The target is the energy transducer TonB from Alteromonadales.

Target sequence: MKNVILITMLSLVLGACASSDTAQVVDEAPIKYKDLSLKDQRDLVKEYWVVEKRQEPKYPLAAAKKGLSGCVDLIVGINQDGKTSGYKVKNSYPKGVFDNHAAASLKKWKWSATEGNIDRTPVLTSIQLDFMVSGAKNAKEAKSKCGWDYKV

Starting binder sequence: QKVYIYAGARLPDDEINEEEDLAQLVEVDLDDIKDDIELERIEKNGKRRAYVKYTDKNGKIKIVYSKKPFKK

Folding the sequences together gives this model.
Amino acid sequence: MKNVILITMLSLVLGACASSDTAQVVDEAPIKYKDLSLKDQRDLVKEYWVVEKRQEPKYPLAAAKKGLSGCVDLIVGINQDGKTSGYKVKNSYPKGVFDNHAAASLKKWKWSATEGNIDRTPVLTSIQLDFMVSGAKNAKEAKSKCGWDYKV
Amino acid sequence: QKVYIYAGARLPDDEINEEEDLAQLVEVDLDDIKDDIELERIEKNGKRRAYVKYTDKNGKIKIVYSKKPFKK
Repeated sequence: MKNVILITMLSLVLGACASSDTAQVVDEAPIKYKDLSLKDQRDLVKEYWVVEKRQEPKYPLAAAKKGLSGCVDLIVGINQDGKTSGYKVKNSYPKGVFDNHAAASLKKWKWSATEGNIDRTPVLTSIQLDFMVSGAKNAKEAKSKCGWDYKV
Repeated sequence: QKVYIYAGARLPDDEINEEEDLAQLVEVDLDDIKDDIELERIEKNGKRRAYVKYTDKNGKIKIVYSKKPFKK
């Protein structure tokens, strides 16, 4: 029985497991995000971060032509650099119609730390993006699901 | 097909009401638009306007401004 067989078994591990798992773990210094994404916590975000640059989403042409209005409610991370560090779709209406355009805009946002945020504490927040077209076929449902409180 | 269009984030400090929402709307002719519609805001003299930027059927960039300024 030669050590060659053992070396061959070790070479089967050569990149598949190590590269994937190691890369995912390496740089998570335990910087915890402060979760301010709940409805009663959202007003506190401005004590840590203020918007420096916002980018409005593009309106999908196909949705506009179909007369579709709607919204996307995203949970978003603000990292220590004041940049978007990830997102999760908390809710959207119509499902899947506006999600990608909403997310693409948020990737271009920048925040500035407030003077009181010396440590540049990263936070989770929630941001709703609204999409409105006049004469929308789904105007009543969009108003209800998106929480719009004005007349159409 | 002419429509009024808006897209934007709602932040906790944003005050949105019927008059200001309507002022942010930009009228566009969807039949003239080739790609997804960009929206931007500007401020001049303490008043804000929205504009829409799009590529028309001929490949030209067009900019259309909202007709009324708004406070926010």

All structures and binding outcomes described here are computed predictions, not measurements.

## I5R

What happens when arginine replaces I5 in the binder's first strand?

Prediction: I5R is expected to hurt binding. The isoleucine rests against the target's Y59, whereas arginine leaves that ring and only grazes the target's M132 and V133. The salt bridge from binder D14 to target R54 also disappears. A nonpolar side chain probably suits the ring better, and I5 stays.

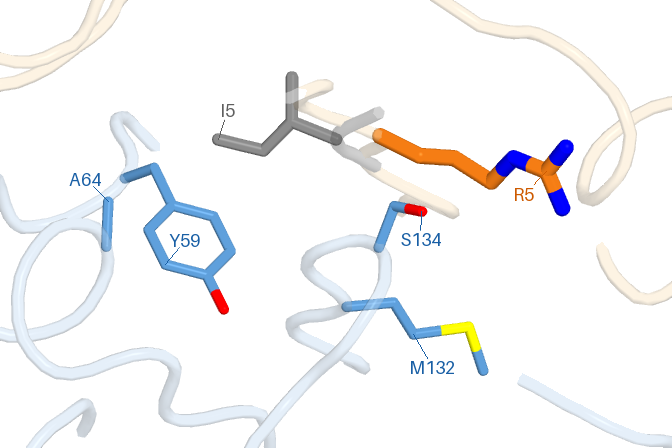
I5R near target Y59, M132 and S134, with the old side chain in gray, the new one in orange and target residues in blue. In every panel, a dashed line is a polar contact in that particular model; some don't hold up in repeat predictions, and the text doesn't count them.

## L30W

How does tryptophan fare in place of the binder's loop residue L30?

Prediction: With L30W, the modelled interaction gets weaker. Leucine lies against A64 and K65 in a target helix. Tryptophan keeps A64 but trades K65 for the target's V133, and binder R41 loses its salt bridge to target E56. The large ring may fit this spot less well.

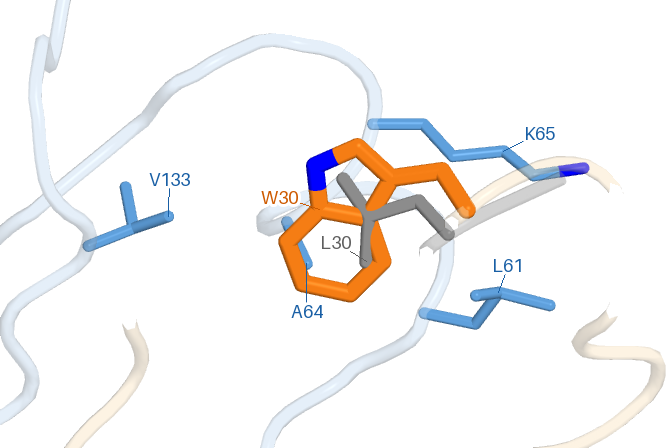
L30W beside target A64, K65 and V133.

## L30Y

What about tyrosine at the same position?

Prediction: L30Y is predicted to impair binding. Tyrosine meets the target's A64 and K65 just as leucine does, so the contacts do not explain the drop. The starting binder remains the best design so far.

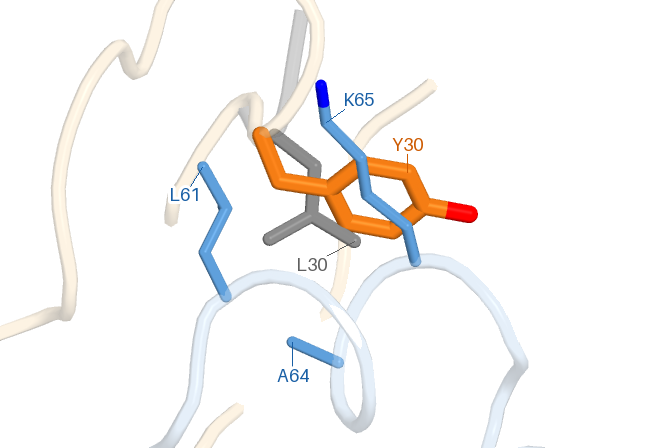
L30Y beside target L61, A64 and K65.

## E18V and L25F

What comes of pairing E18V in the binder's helix with L25F in a loop?

Prediction: The pair is predicted to stabilize the complex. E18 only brushes the target's Y150 and K151, and L25 has no lasting partner. Afterward, V18 and F25 both sit against target M132, and F25 also reaches target V152. Covering these nonpolar side chains plausibly explains the gain, though neither swap can take the credit alone. Both are carried forward.

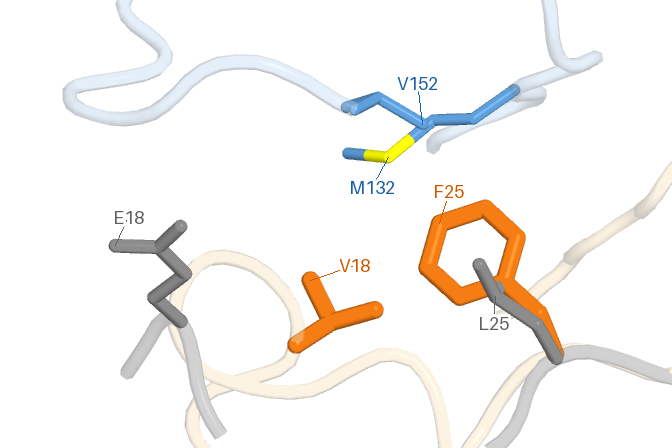
E18V and L25F near target M132 and V152, with the old binder laid onto the new pose.

## F25Y

Does adding a hydroxyl to the binder's new F25 matter?

Prediction: F25Y leaves modelled binding about the same. Tyrosine keeps the contact with target M132 and gives up target V152, which suggests that the latter is dispensable here. F25 stays.

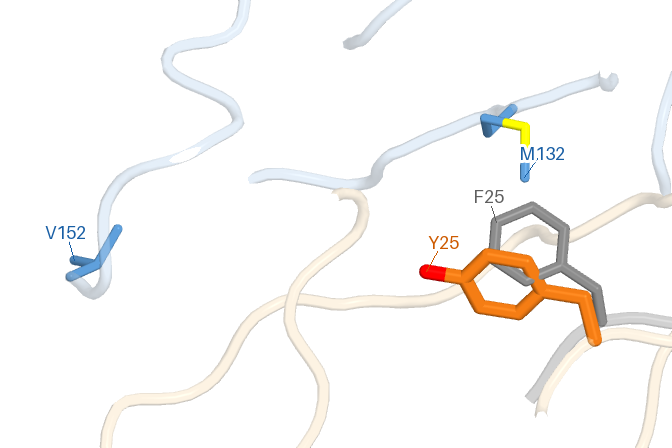
F25Y with target M132 and V152.

## Y4R

What does arginine do in place of Y4 in the binder's first strand?

Prediction: Y4R is predicted to destabilize the complex. Backbone hydrogen bonding to target S134 survives, but tyrosine's close fit against that residue does not. Elsewhere, binder L11 loses target I127 and binder I37 loses target L61. The flat ring may help seat the strand in a way that flexible arginine cannot.

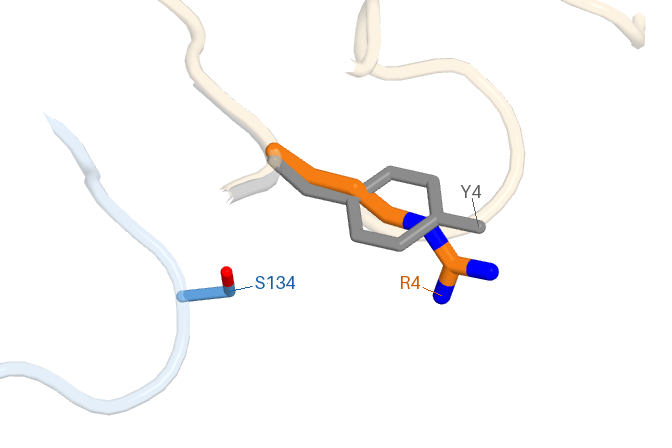
Y4R next to target S134.

## I33F

How does an aromatic ring compare with I33 in a binder loop?

Prediction: I33F is expected to make little difference. Either side chain leans on the target's L61, so this nonpolar contact seems to accept both shapes. A salt bridge appears between binder E38 and target K58, but binder R48 also comes near the like-charged target R54. The swap is not kept.

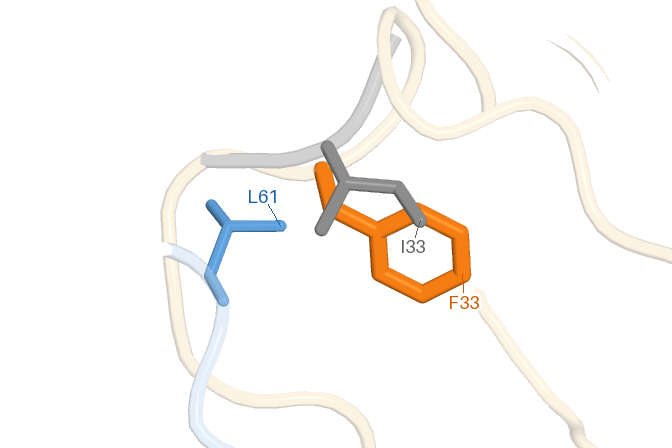
I33F next to target L61.

## L11M and I37Y

What if two binder loop residues change together, as L11M and I37Y?

Prediction: The modelled interaction gets weaker. Methionine keeps leucine's target partners, W109 and I127, and adds W111. Tyrosine spreads over target K58, Y59 and L61, but loses isoleucine's backbone-to-backbone pairing with Y59, although it still hydrogen-bonds to that backbone. Next door, binder D36 loses its hold on target K58, P60 and L61. That disturbance may outweigh the added contacts, but neither swap is tested alone.

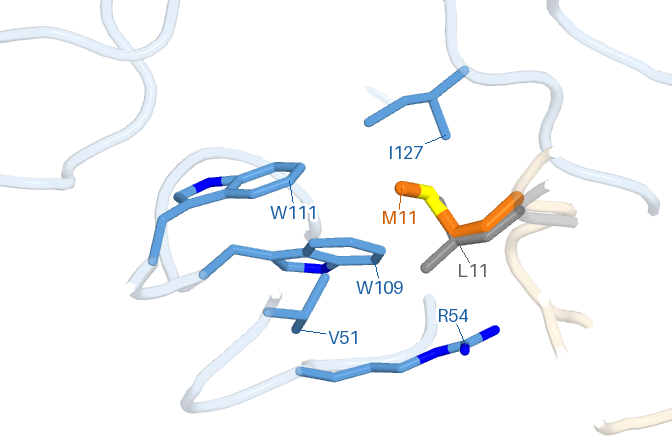
L11M among target W109, W111 and I127.

## E19D and D36G

What follows from shortening two binder side chains, with E19D in the helix and D36G in a loop?

Prediction: This variant is expected to hurt binding. Position 19 changes little, going from no stable contact to a light touch on target Y150. D36, however, nestles against target K58, P60 and H101, and hydrogen-bonds to H101 and the backbone of target L61. Glycine keeps none of this, making it the likelier cause, though the pair does not isolate it.

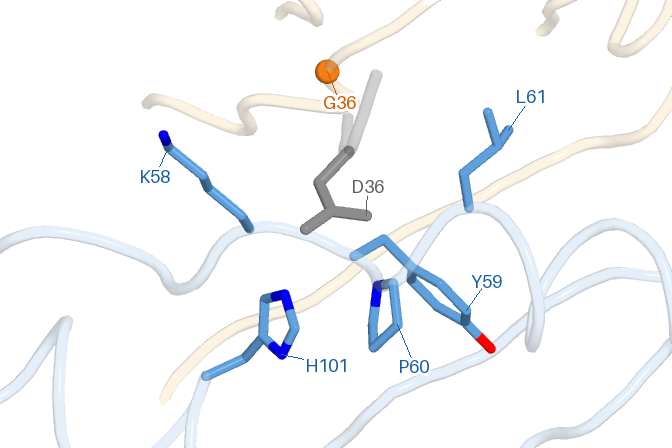
D36G near target K58, P60, L61 and H101.

## F25Y and D36G

And if D36G is paired with F25Y instead?

Prediction: The combination is predicted to impair binding. Binder Y25 again keeps target M132 without V152, and G36 again sheds the aspartate's contacts. Since F25Y alone changes little, the loss points to D36G. Glycine has no carboxylate to accept hydrogen bonds, and it may also loosen the loop.

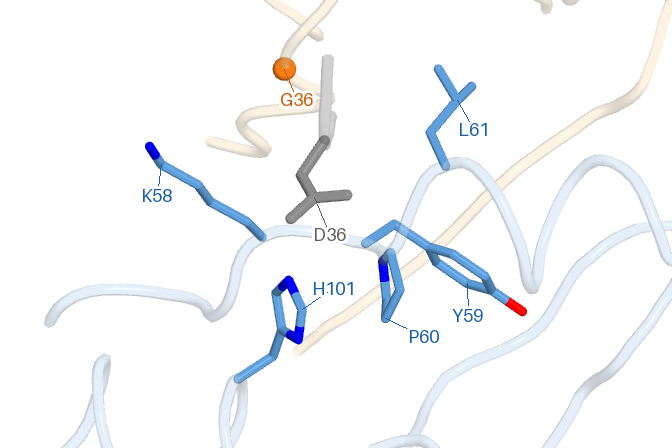
D36G with target K58, Y59, P60, L61 and H101.

## E40Q

Does the charge on E40, in the binder's third strand, matter?

Prediction: With E40Q, modelled binding is essentially unchanged. Glutamate hydrogen-bonds to the target's Q55, while neutral glutamine merely skims it. Neither the bond nor the charge appears to contribute much, and E40 is retained.

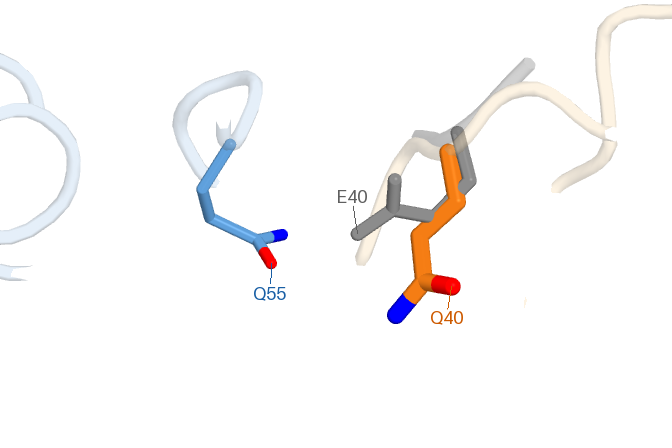
E40Q next to target Q55.

## L30Q

How does a polar side chain fare at the binder's loop position 30?

Prediction: L30Q is predicted to destabilize the complex severely. Leucine's nonpolar contact with target A64 and K65 gives way to hydrogen bonds with their backbone, and binder I37 shifts its side-chain contact from target L61 to Y59. The new bonds must compete with water and probably cannot repay the lost packing. With the aromatic variants, this suggests a preference for a medium-sized aliphatic residue.

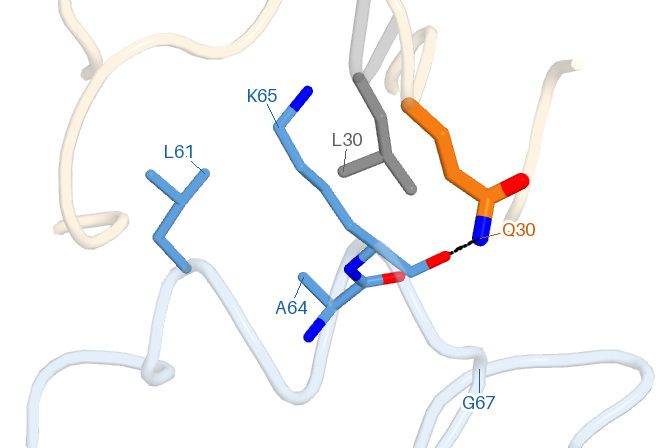
L30Q among target L61, A64, K65 and G67.

## A9F

What happens when the small A9 in the binder's first strand becomes phenylalanine?

Prediction: A9F is expected neither to help nor to hurt. Alanine touches target W109 and L129 and makes backbone hydrogen bonds to target R54 and E56. Phenylalanine lies against the same residues without those bonds, so extra packing may offset the lost bonding. A9 stays.

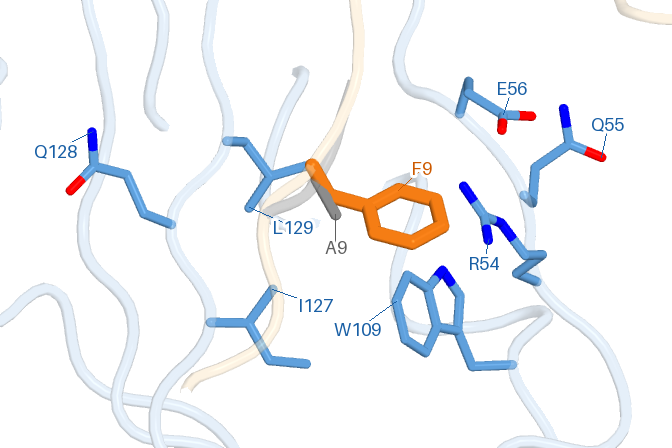
A9F among target R54, E56, W109 and L129.

## L39H

What does histidine do in place of L39 in the binder's third strand?

Prediction: L39H is predicted to improve binding. Leucine makes only glancing contact with target E56 and P57, and histidine extends that light touch to target Q55 and Y59. A more polar residue may suit this edge of the interface, but some packing is lost elsewhere and the contacts offer no clear explanation. L39H joins E18V and L25F in the best design so far.

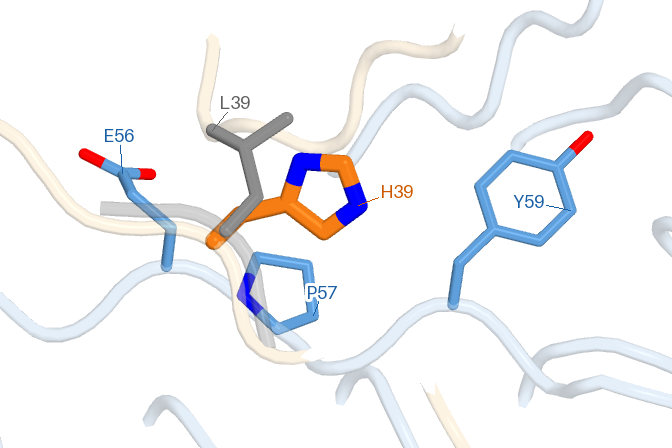
L39H near target E56, P57 and Y59.

## D36H and E38W

What is the effect of D36H in the binder's loop together with E38W in its third strand?

Prediction: The modelled interaction gets much weaker. Histidine contacts target Y59 and bonds to its backbone, abandoning aspartate's network with target K58, P60, L61 and H101. Position 38 moves from target K58 to E56. Replacing two acidic residues beside a lysine with rings may spoil both charge and shape matching, though each swap's share is unknown.

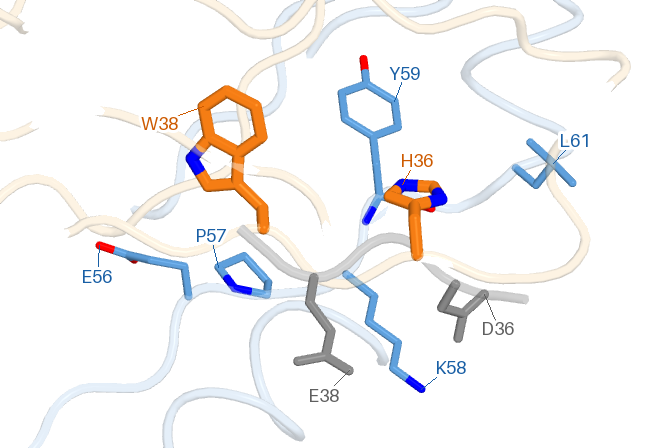
D36H and E38W near target E56, K58, Y59 and L61, with the old binder laid onto the new pose.

## A9R and D21E

How does the binder respond to A9R in its first strand plus D21E in its helix?

Prediction: These swaps are expected to hurt binding. Of alanine's target partners, arginine keeps only W109. Nearby, binder R10 loses its salt bridge to target D130, and binder L11 leaves target W109 and I127. The longer E21 also loses aspartate's hydrogen bond and packing with target Y150. Either swap could be responsible, but since A9F is tolerated, bulk alone at position 9 is an unlikely cause.

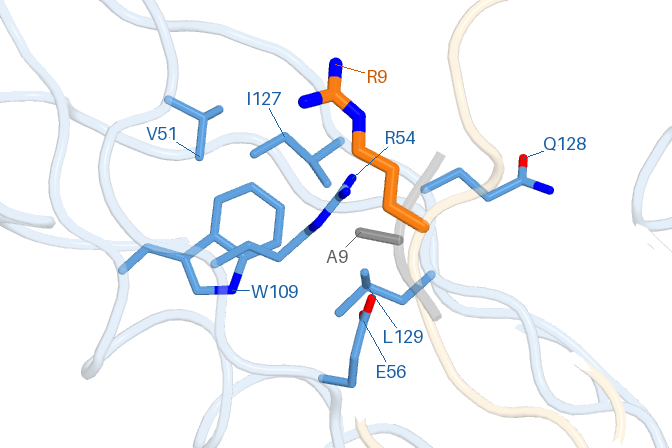
A9R among target R54, E56, W109 and L129.

## Y6I and H39V

What about branched side chains in two binder strands, Y6I and H39V?

Prediction: Modelled binding holds roughly steady. Isoleucine preserves tyrosine's backbone pairing and side-chain contact with target M132, suggesting that position 6 need not be aromatic. Valine, like histidine, only grazes target E56 and P57. The swaps could be offsetting each other, and neither is kept.

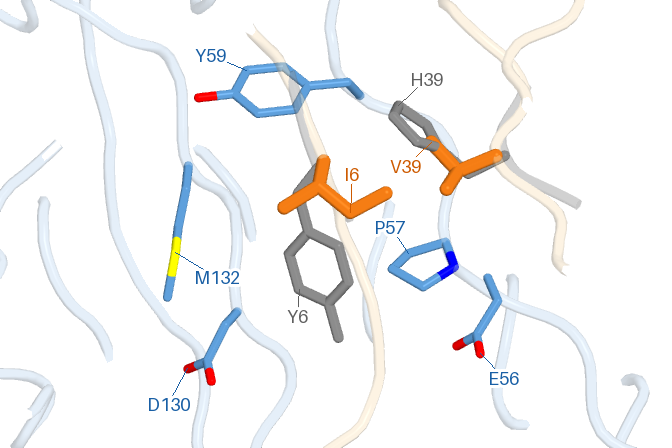
Y6I and H39V with target E56, P57, Y59 and M132.

## L22V and F25E

What results from L22V in the binder's helix combined with F25E in the nearby loop?

Prediction: The pair is predicted to impair binding greatly. Position 22 switches from target Y150 to M132, while glutamate loses the ring's contacts with target M132 and V152 and finds no lasting replacement. A charge probably suits this nonpolar patch poorly, although L22V may share the blame.

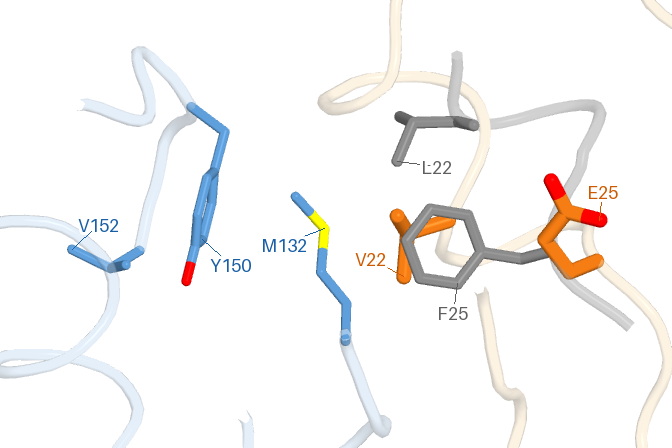
L22V and F25E near target M132, Y150 and V152.

## What this target wants

The best design overall carries E18V, L25F and L39H, and is predicted to bind far better than the starting binder.

Final binder sequence: QKVYIYAGARLPDDEINVEEDLAQFVEVDLDDIKDDIEHERIEKNGKRRAYVKYTDKNGKIKIVYSKKPFKK

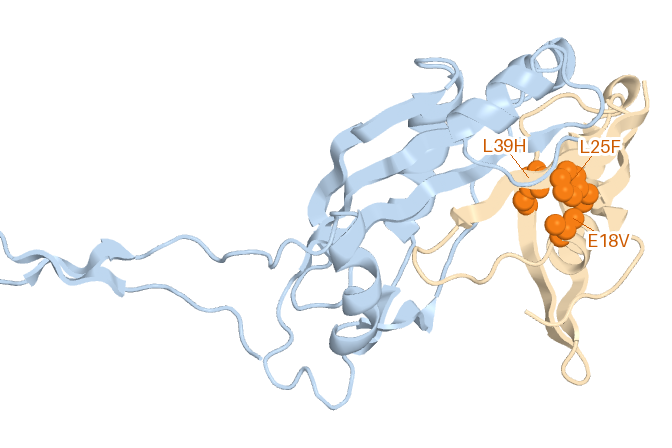
The whole final complex, with the target in pale blue, the binder in pale orange and the side chains that differ from the start as orange spheres.

The predictions favor a binder whose first strand pairs with the target's Q128 to S134 stretch through the backbones of Y4, Y6, G8 and R10. Side chains reinforce that pairing: binder I5 meets target Y59, binder R10 forms a salt bridge with target D130, and binder L11 covers target W109 and I127. Tyrosine at position 4 and isoleucine at position 5 are both preferred to arginine.

Around this strand, they favor an aromatic ring at binder position 25 over target M132, with the binder's V18, D21 and L22 against target Y150. They also favor leucine at position 30 beside target A64, and aspartate at position 36 to hydrogen-bond with target L61 and H101. Histidine does better than leucine at position 39, for reasons that remain unclear.

The binder tolerates phenylalanine at positions 9 and 33 and glutamine at 40. The changes to avoid are aromatic residues or glutamine at 30, loss of the aspartate at 36 and, probably, a charge at 25.